Side-chain changes in an antibody Fv against an effector-associated domain

The target is an effector-associated domain-containing protein from Pseudomonadota.

Target sequence: MNGASDFAQRSSEVRHLVATADLPSAIRKTMDLVRDFSGREHLDEVTVVSMTFCEIECGRRRDELNFEAAMQEKKKIARQLLGLVGEVEIHLVEVGHA

Starting Fv: VH: QVQLVQSGAEVKKPGSSVKVSCKASGGNFKKHSISWVRQAPGQGLEWMGGIVPRYDAANYAQKFQGRVTITADESTSTAYMELSSLRSEDTAVYYCARLNREFDEDTGRYKLALDIWGQGTTVTVSS VL: QSALTQPASVSASPGQSITISCTGTSSDIGENRFISWYQQHPGKAPKLLIFDVSKRPSGVSHRFSGSKSGNTASLTISGLQAEDEADYYCSSLVPFTGIVFGTGTKVTVL

Backbone model:
Amino acid sequence: MNGASDFAQRSSEVRHLVATADLPSAIRKTMDLVRDFSGREHLDEVTVVSMTFCEIECGRRRDELNFEAAMQEKKKIARQLLGLVGEVEIHLVEVGHA
Amino acid sequence: QVQLVQSGAEVKKPGSSVKVSCKASGGNFKKHSISWVRQAPGQGLEWMGGIVPRYDAANYAQKFQGRVTITADESTSTAYMELSSLRSEDTAVYYCARLNREFDEDTGRYKLALDIWGQGTTVTVSS
Amino acid sequence: QSALTQPASVSASPGQSITISCTGTSSDIGENRFISWYQQHPGKAPKLLIFDVSKRPSGVSHRFSGSKSGNTASLTISGLQAEDEADYYCSSLVPFTGIVFGTGTKVTVL
């Protein structure tokens, strides 16, 4: 599988996981994507997203965050993941290599 | 109003080089990228390469690798394309165009289209 | 990387609808790519008509619409008018390659 086809398959997987609200899997796949196709700047960014998700889940388990507020925070995470995938794609188009 | 204004027409001899300028006004030069696209008489559009001024990073179509150099000067909001070792088949209109990198937070998608085009620069290569 | 394949020409009478195809591979069309369409009148620079498959920039007539199925993107011009007589190009942004244009289609209004 060449790099362009590998990127396309893996970016589609992230979009699917976001669409089905499987954020833990989407975050992991995005971290792998960024690691393999982009620089450390984007890796730091996805790491912060992962930490934010964990904080949301901890707040829910301790009954410190209501359902609607948690859903709004998860929607923000979803948009951030899609944005990161887009930034990696732009990098590959504009720079031409990982 | 965003505009790209290119340098004037050029007549060149085979084996020489040409450098075309593309000055941007009214936009965020640093945020977007600039592509160069040529069109030979009666032919289609052909992407030559592009540059992201913010990163000073250029990518070139394989056909032009080694003959084309694309640069940018942020202080003057100007991009340049230099094509060397000119041949008669390099006779064409050369366009610069802005690749819009605006991100839509509501959809999670970039625009990523050539939304602003220069007027074109005719380069004629003849002996 | 090969150019995206478009029909060389399409013609129709005023008021009719036409569809221009833009066919590539899974890696340049079939996957989730940024696909655009451009209109070019003789002697003029190209103008953006459609971006990201189906989105219209402000100021572009609702008569222009874009779609994609499989490895083929399509531009539809409804209510064909004399000023629609022009050349039309698709493009795709392809990771590791850059920007790939279609071969171009000349639209003639009869």
């Amino acid at each position: 599988m060449n790099g362009a086809s590998d990127f396309a398959q893996r970016s589609s997987e992230v979009r699917h996981l976001v669409a089905t609200a499987d954020l833990p899997s989407a975050i992991r796949k995005t971290m792998d994507l960024v690691r393999d196709f982009s620089g450390r700047e984007h890796l730091d960014e996805v790491t912060v997203v992962s930490m934010t998700f964990c904080e949301i889940e901890c707040g829910r388990r301790r009954d410190e965050l209501n359902f609607e507020a948690a859903m709004q925070e998860k929607k923000k995470i979803a948009r951030q993941l899609l944005g990161l995938v887009g930034e990696v794609e732009i990098h590959l188009v504009e720079v031409g290599h990982a | 109003q965003v505009q790209l204004v290119q340098s004037g027409a050029e007549v060149k001899k085979p084996g020489s080089s040409v450098k075309v300028s593309c000055k941007a006004s009214g936009g965020n030069f640093k945020k977007h990228s600039i592509s160069w696209v040529r069109q030979a008489p009666g032919q289609g559009l052909e992407w030559m390469g592009g540059i992201v001024p913010r990163y000073d990073a250029a990518n070139y179509a394989q056909k032009f690798q080694g003959r084309v150099t694309i640069t940018a000067d942020e202080s003057t909001s100007t991009a340049y394309m230099e094509l060397s070792s000119l041949r008669s088949e390099d006779t064409a209109v050369y366009y610069c165009a802005r690749l819009n990198r605006e991100f839509d937070e509501d959809t999670g998608r970039y625009k990523l289209a050539l939304d602003i085009w220069g007027q074109g620069t005719t380069v004629t290569v003849s002996s | 990387q090969s150019a995206l394949t478009q029909p060389a020409s399409v013609s129709a009478s005023p008021g009719q609808s036409i569809t221009i195809s833009c066919t590539g591979t899974s890696s340049d069309i079939g996957e989730n790519r940024f696909i655009s369409w451009y209109q070019q009148h003789p002697g003029k620079a190209p103008k953006l008509l459609i971006f990201d498959v189906s989105k219209r920039p402000s100021g572009v007539s609702h008569r222009f619409s874009g779609s994609k199925s499989g490895n083929t993107a399509s531009l539809t011009i409804s209510g064909l008018q004399a000023e629609d007589e022009a050349d039309y190009y698709c493009s795709s942004l392809v990771p590791f390659t850059g920007i790939v244009f279609g071969t171009g289609t000349k639209v003639t209004v009869l």

All structures and shifts in binding described here are computed predictions, unconfirmed by experiment.

Problem. The Fv's heavy (H:) and light (L:) chains are each numbered sequentially, and target residues carry no prefix. What happens with G to L at position H:108 plus F to G at position L:96?

Solution. The pair is predicted to weaken binding greatly, so the starting Fv remains the current lead. There, H:G108 only grazes L82, whereas L:F96 nestles against G3, A4, F37, L92 and H97. The mutant has no reliable binding pose. Losing the ring is the likelier cause, though this pair cannot establish that.

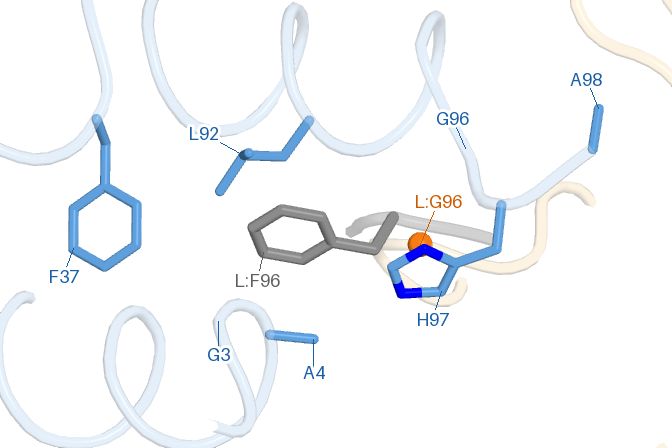
F (gray) to G (orange) at position L:96, with target residues including F37, L92 and H97 in blue. Throughout, dashed lines are the polar contacts of just the one model drawn; the text goes by what most predictions agree on, which may be fewer bonds.

Problem. How does N to V at position H:59 fare alongside R to A at position H:101?

Solution. Much weaker binding is predicted. H:N59 hydrogen-bonds to the V93 backbone, and H:R101 forms a salt bridge with E94. Neither nonpolar replacement can make such bonds, which may explain why the mutant cannot be placed confidently.

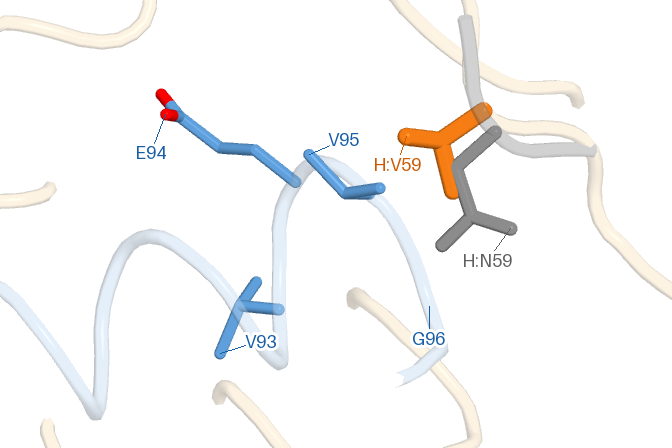
N to V at position H:59, overlaid on the earlier pose beside V93, E94 and V95.

Problem. What follows from K to Y at position H:111 with E to N at position L:31?

Solution. Predicted binding is essentially unchanged, and neither change is kept. Neither residue at H:111 touches the target steadily. L:E31 rests against A8, while its replacement only brushes R15. A potentially repulsive approach of H:R109 to R15 disappears, but one from L:R33 appears, perhaps cancelling any benefit.

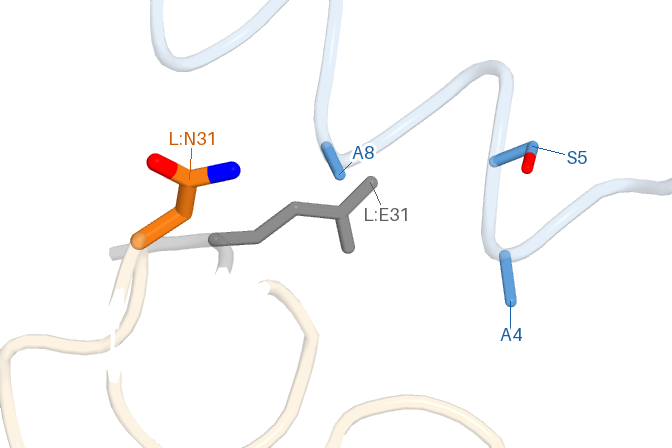
E to N at position L:31, near A4, S5 and A8.

Problem. What about E to Q at position H:105 with F to N at position L:96?

Solution. Together they are predicted to weaken binding sharply. H:E105 barely reaches R79, while L:F96 makes broad contact that a small polar amide is unlikely to reproduce. No dependable pose emerges, and the two effects cannot be separated.

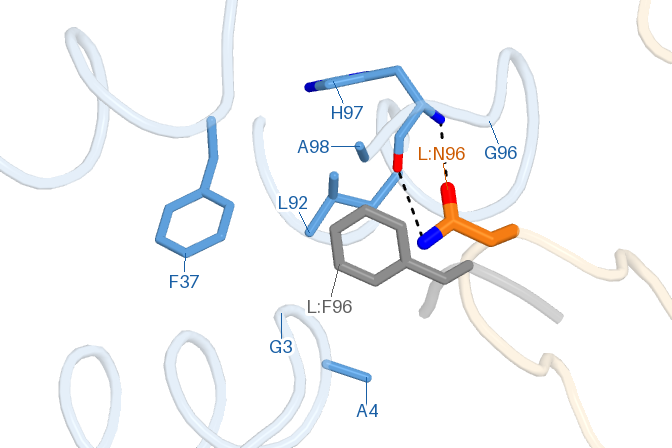
F to N at position L:96, near F37, L92 and H97.

Problem. What does F to G at position L:96 do alone?

Solution. It is predicted to weaken binding greatly, again leaving the pose uncertain. Glycine could in principle keep the backbone hydrogen bond to L92, so the loss probably reflects the missing ring, a more flexible loop, or both.

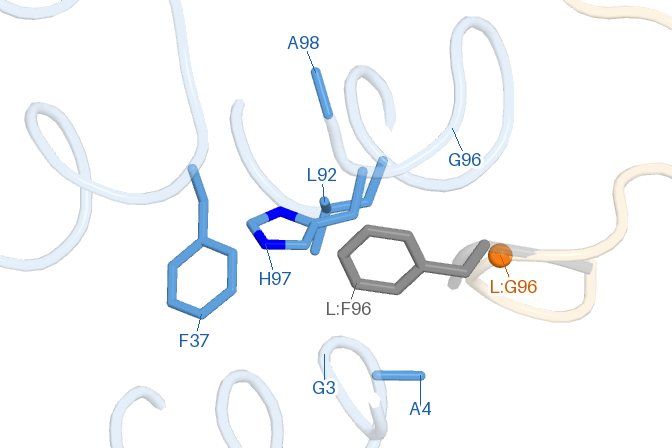
F to G at position L:96, near G3, A4, F37 and L92.

Problem. What is the effect of S to G at position H:33?

Solution. Binding is predicted to weaken. The serine, in CDR-H1, hydrogen-bonds to E94. Glycine has no hydroxyl to offer that carboxylate, a plausible explanation, although the mutant's own contacts are uncertain.

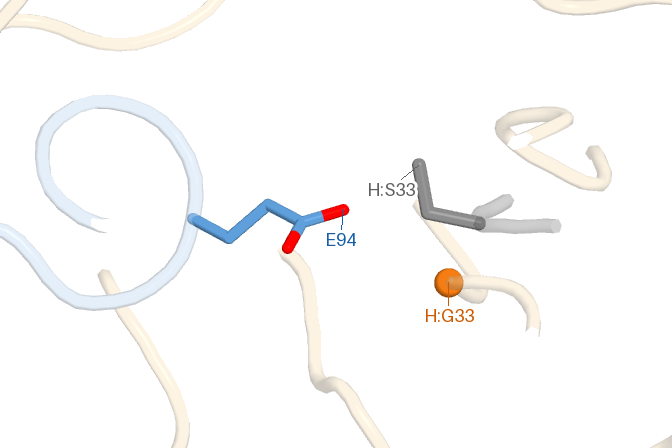
S to G at position H:33, beside E94.

Problem. How does Y to L at position H:55 compare?

Solution. This change is predicted to strengthen binding, and the mutant becomes the current lead. The tyrosine, in CDR-H2, makes no lasting contact, whereas leucine lightly touches V95. A smaller aliphatic group may sit more comfortably beside valine, but so faint a contact explains little.

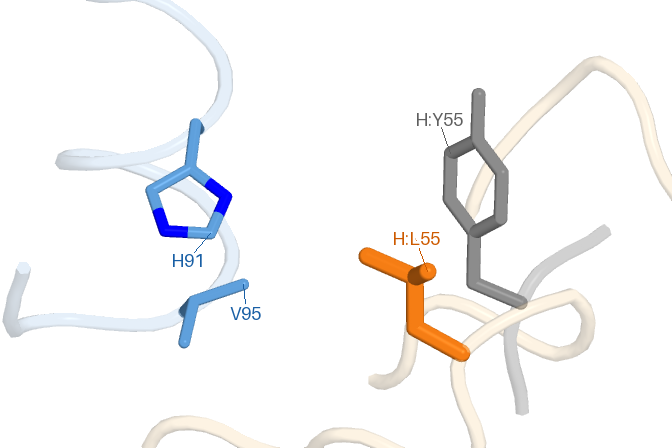
Y to L at position H:55, near H91 and V95.

Problem. With H:L55 in place, what does L to A at position L:93 do?

Solution. Stronger binding is predicted, so alanine joins the current lead. Both side chains lie against V93 from CDR-L3, and elsewhere H:L99 loses its packing against E94. Alanine might relieve crowding, but the contacts show no clear reason for the gain.

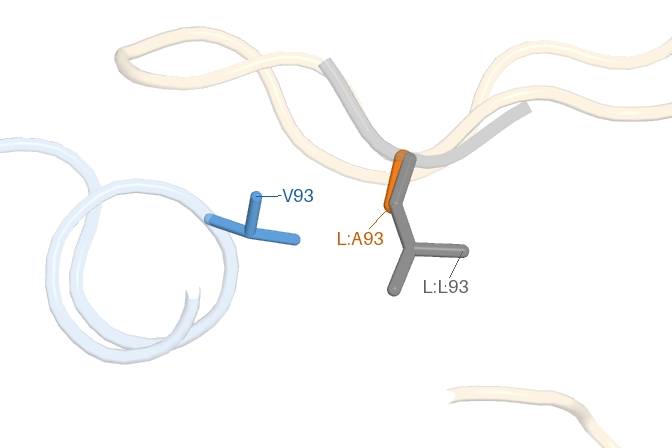
L to A at position L:93, beside V93.

Problem. What comes of V to D at position L:94?

Solution. It is predicted to weaken binding severely. The valine only skims V93, and the mutant has no trustworthy pose. A carboxylate may be costly to shield from water beside this nonpolar residue, or it may distort the loop carrying L:F96.

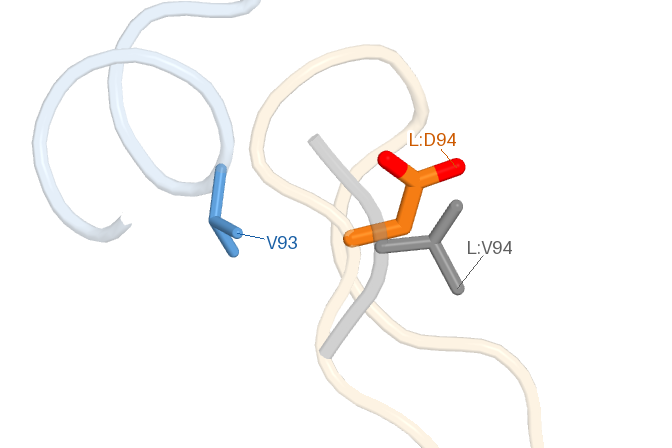
V to D at position L:94, overlaid on the earlier pose beside V93.

Problem. How does G to L at position H:108 fare with A to Y at position H:113?

Solution. These CDR-H3 changes are predicted to strengthen binding, and both enter the current lead. Where glycine grazes R79, L82 and G83, leucine settles against R79 and L82 and hydrogen-bonds through its backbone to R15. H:113 has no steady target contact before or after.

Elsewhere, H:E105 gains a salt bridge to R79, H:R109 packs against R15, and H:L112 reaches V93. The salt bridges from H:R101 to E94 and L:R33 to E89 disappear, as does the packing of L:N32 against R15. Leucine's added nonpolar surface is a plausible contributor, but tyrosine could also reshape the loop, so the credit belongs to the pair.

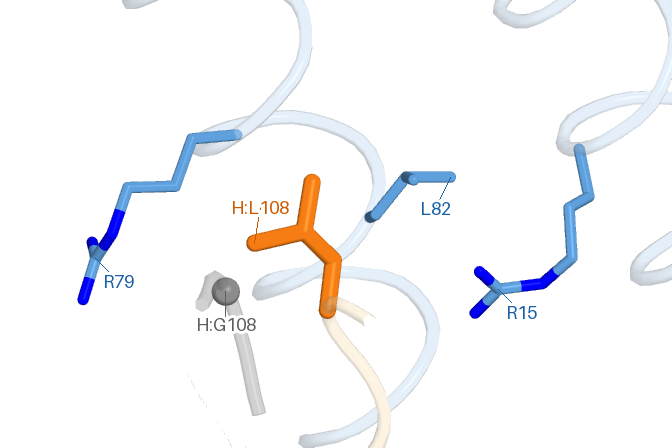
G to L at position H:108, near R15, R79 and L82.

Problem. What results from L to K at position H:99?

Solution. Lysine is predicted to weaken binding. Like leucine, it scarcely touches E94, despite their opposite charges. H:R101 switches its salt bridge from E87 back to E94, H:F103 loses its packing against G83, and H:L108 loses its hydrogen bond to R15. The new charge seems to unsettle CDR-H3.

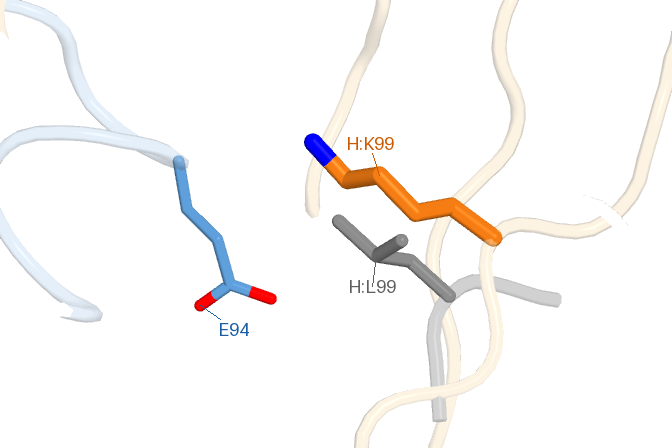
L to K at position H:99, beside E94.

Problem. How does binding respond to E to D at position H:105?

Solution. The prediction is about level, and glutamate stays. Both acids form a salt bridge with R79, whose long, flexible side chain presumably accommodates the shorter partner.

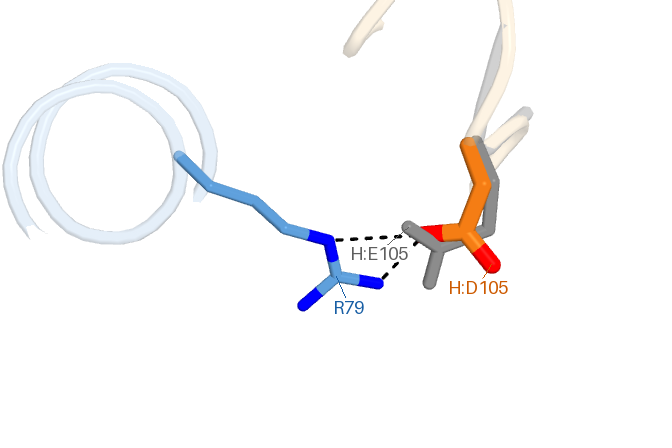
E to D at position H:105, beside R79.

Problem. What happens with S to D at position H:33 plus N to L at position H:59?

Solution. Binding is predicted to weaken greatly, with no settled pose. Aspartate would put a negative charge where serine hydrogen-bonds to E94, and leucine lacks the amide that bonds to the V93 backbone. Either or both could be responsible.

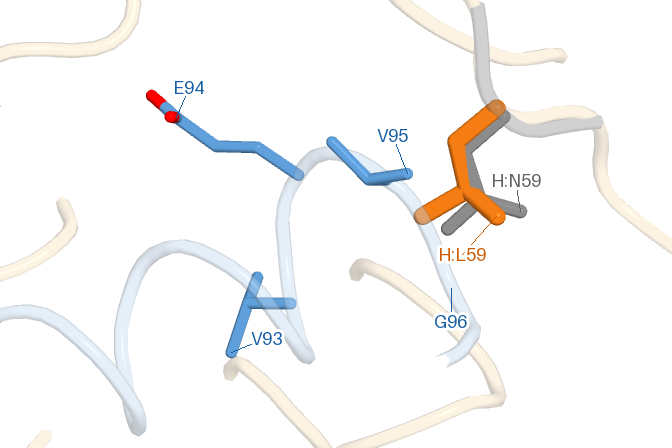
N to L at position H:59, overlaid on the earlier pose beside V93, E94 and V95.

Problem. What does A to Q at position H:57 do?

Solution. Predicted binding holds roughly steady, so the current lead keeps alanine. Both residues rest against V95, and the longer polar side chain apparently adds little.

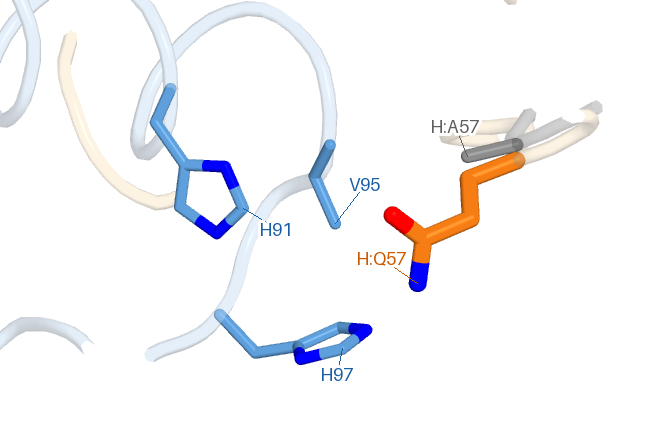
A to Q at position H:57, near H91, V95 and H97.

Problem. How does the current lead respond to F to N at position L:96 alone?

Solution. The change is predicted to weaken binding and is not kept. Asparagine preserves the backbone hydrogen bond with L92 and adds a bond to the H97 backbone, but the ring's packing is gone, and L:E31 no longer lies against A8. Neither the extra bond nor new packing of H:N59 against E94 appears to compensate.

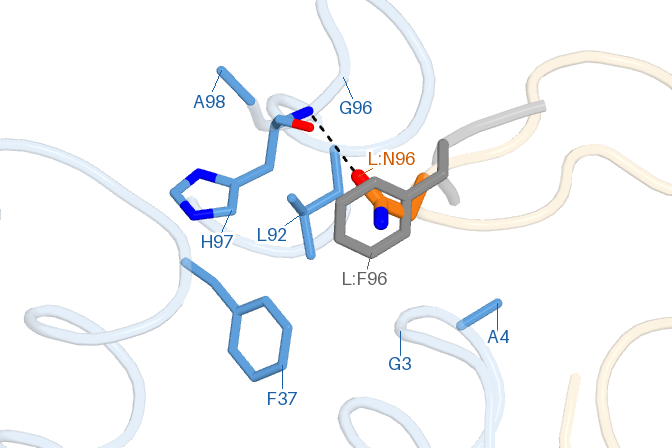
F to N at position L:96, near G3, A4, F37, L92 and H97.

The best design of the series carries Y to L at position H:55, G to L at position H:108, A to Y at position H:113 and L to A at position L:93. It is predicted to bind far more strongly than the starting Fv, with a confidently modelled interface.

Final Fv: VH: QVQLVQSGAEVKKPGSSVKVSCKASGGNFKKHSISWVRQAPGQGLEWMGGIVPRLDAANYAQKFQGRVTITADESTSTAYMELSSLRSEDTAVYYCARLNREFDEDTLRYKLYLDIWGQGTTVTVSS VL: QSALTQPASVSASPGQSITISCTGTSSDIGENRFISWYQQHPGKAPKLLIFDVSKRPSGVSHRFSGSKSGNTASLTISGLQAEDEADYYCSSAVPFTGIVFGTGTKVTVL

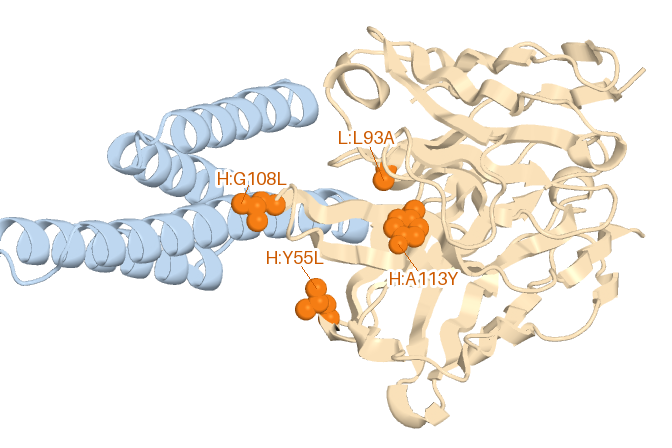
The final complex, with the target pale blue, the Fv pale orange and the changed side chains as orange spheres.

For this target, the predictions favor an aromatic ring at L:96 against G3, A4, F37, L92 and H97, along with neutral hydrogen-bonding side chains: serine at H:33 for E94 and, on evidence from paired changes only, asparagine at H:59 for the V93 backbone. They prefer alanine at L:93 and leucine at H:55, beside the target's valines.

In CDR-H3, they favor H:L108 against R79 and L82, together with H:Y113. Either acid at H:105 pairs with R79. H:R101, H:F103, H:Y110 and H:L112 line the helical stretch from G83 to V93, although none is varied alone. The predictions argue against glycine or asparagine at L:96, glycine at H:33, aspartate at L:94 and lysine at H:99.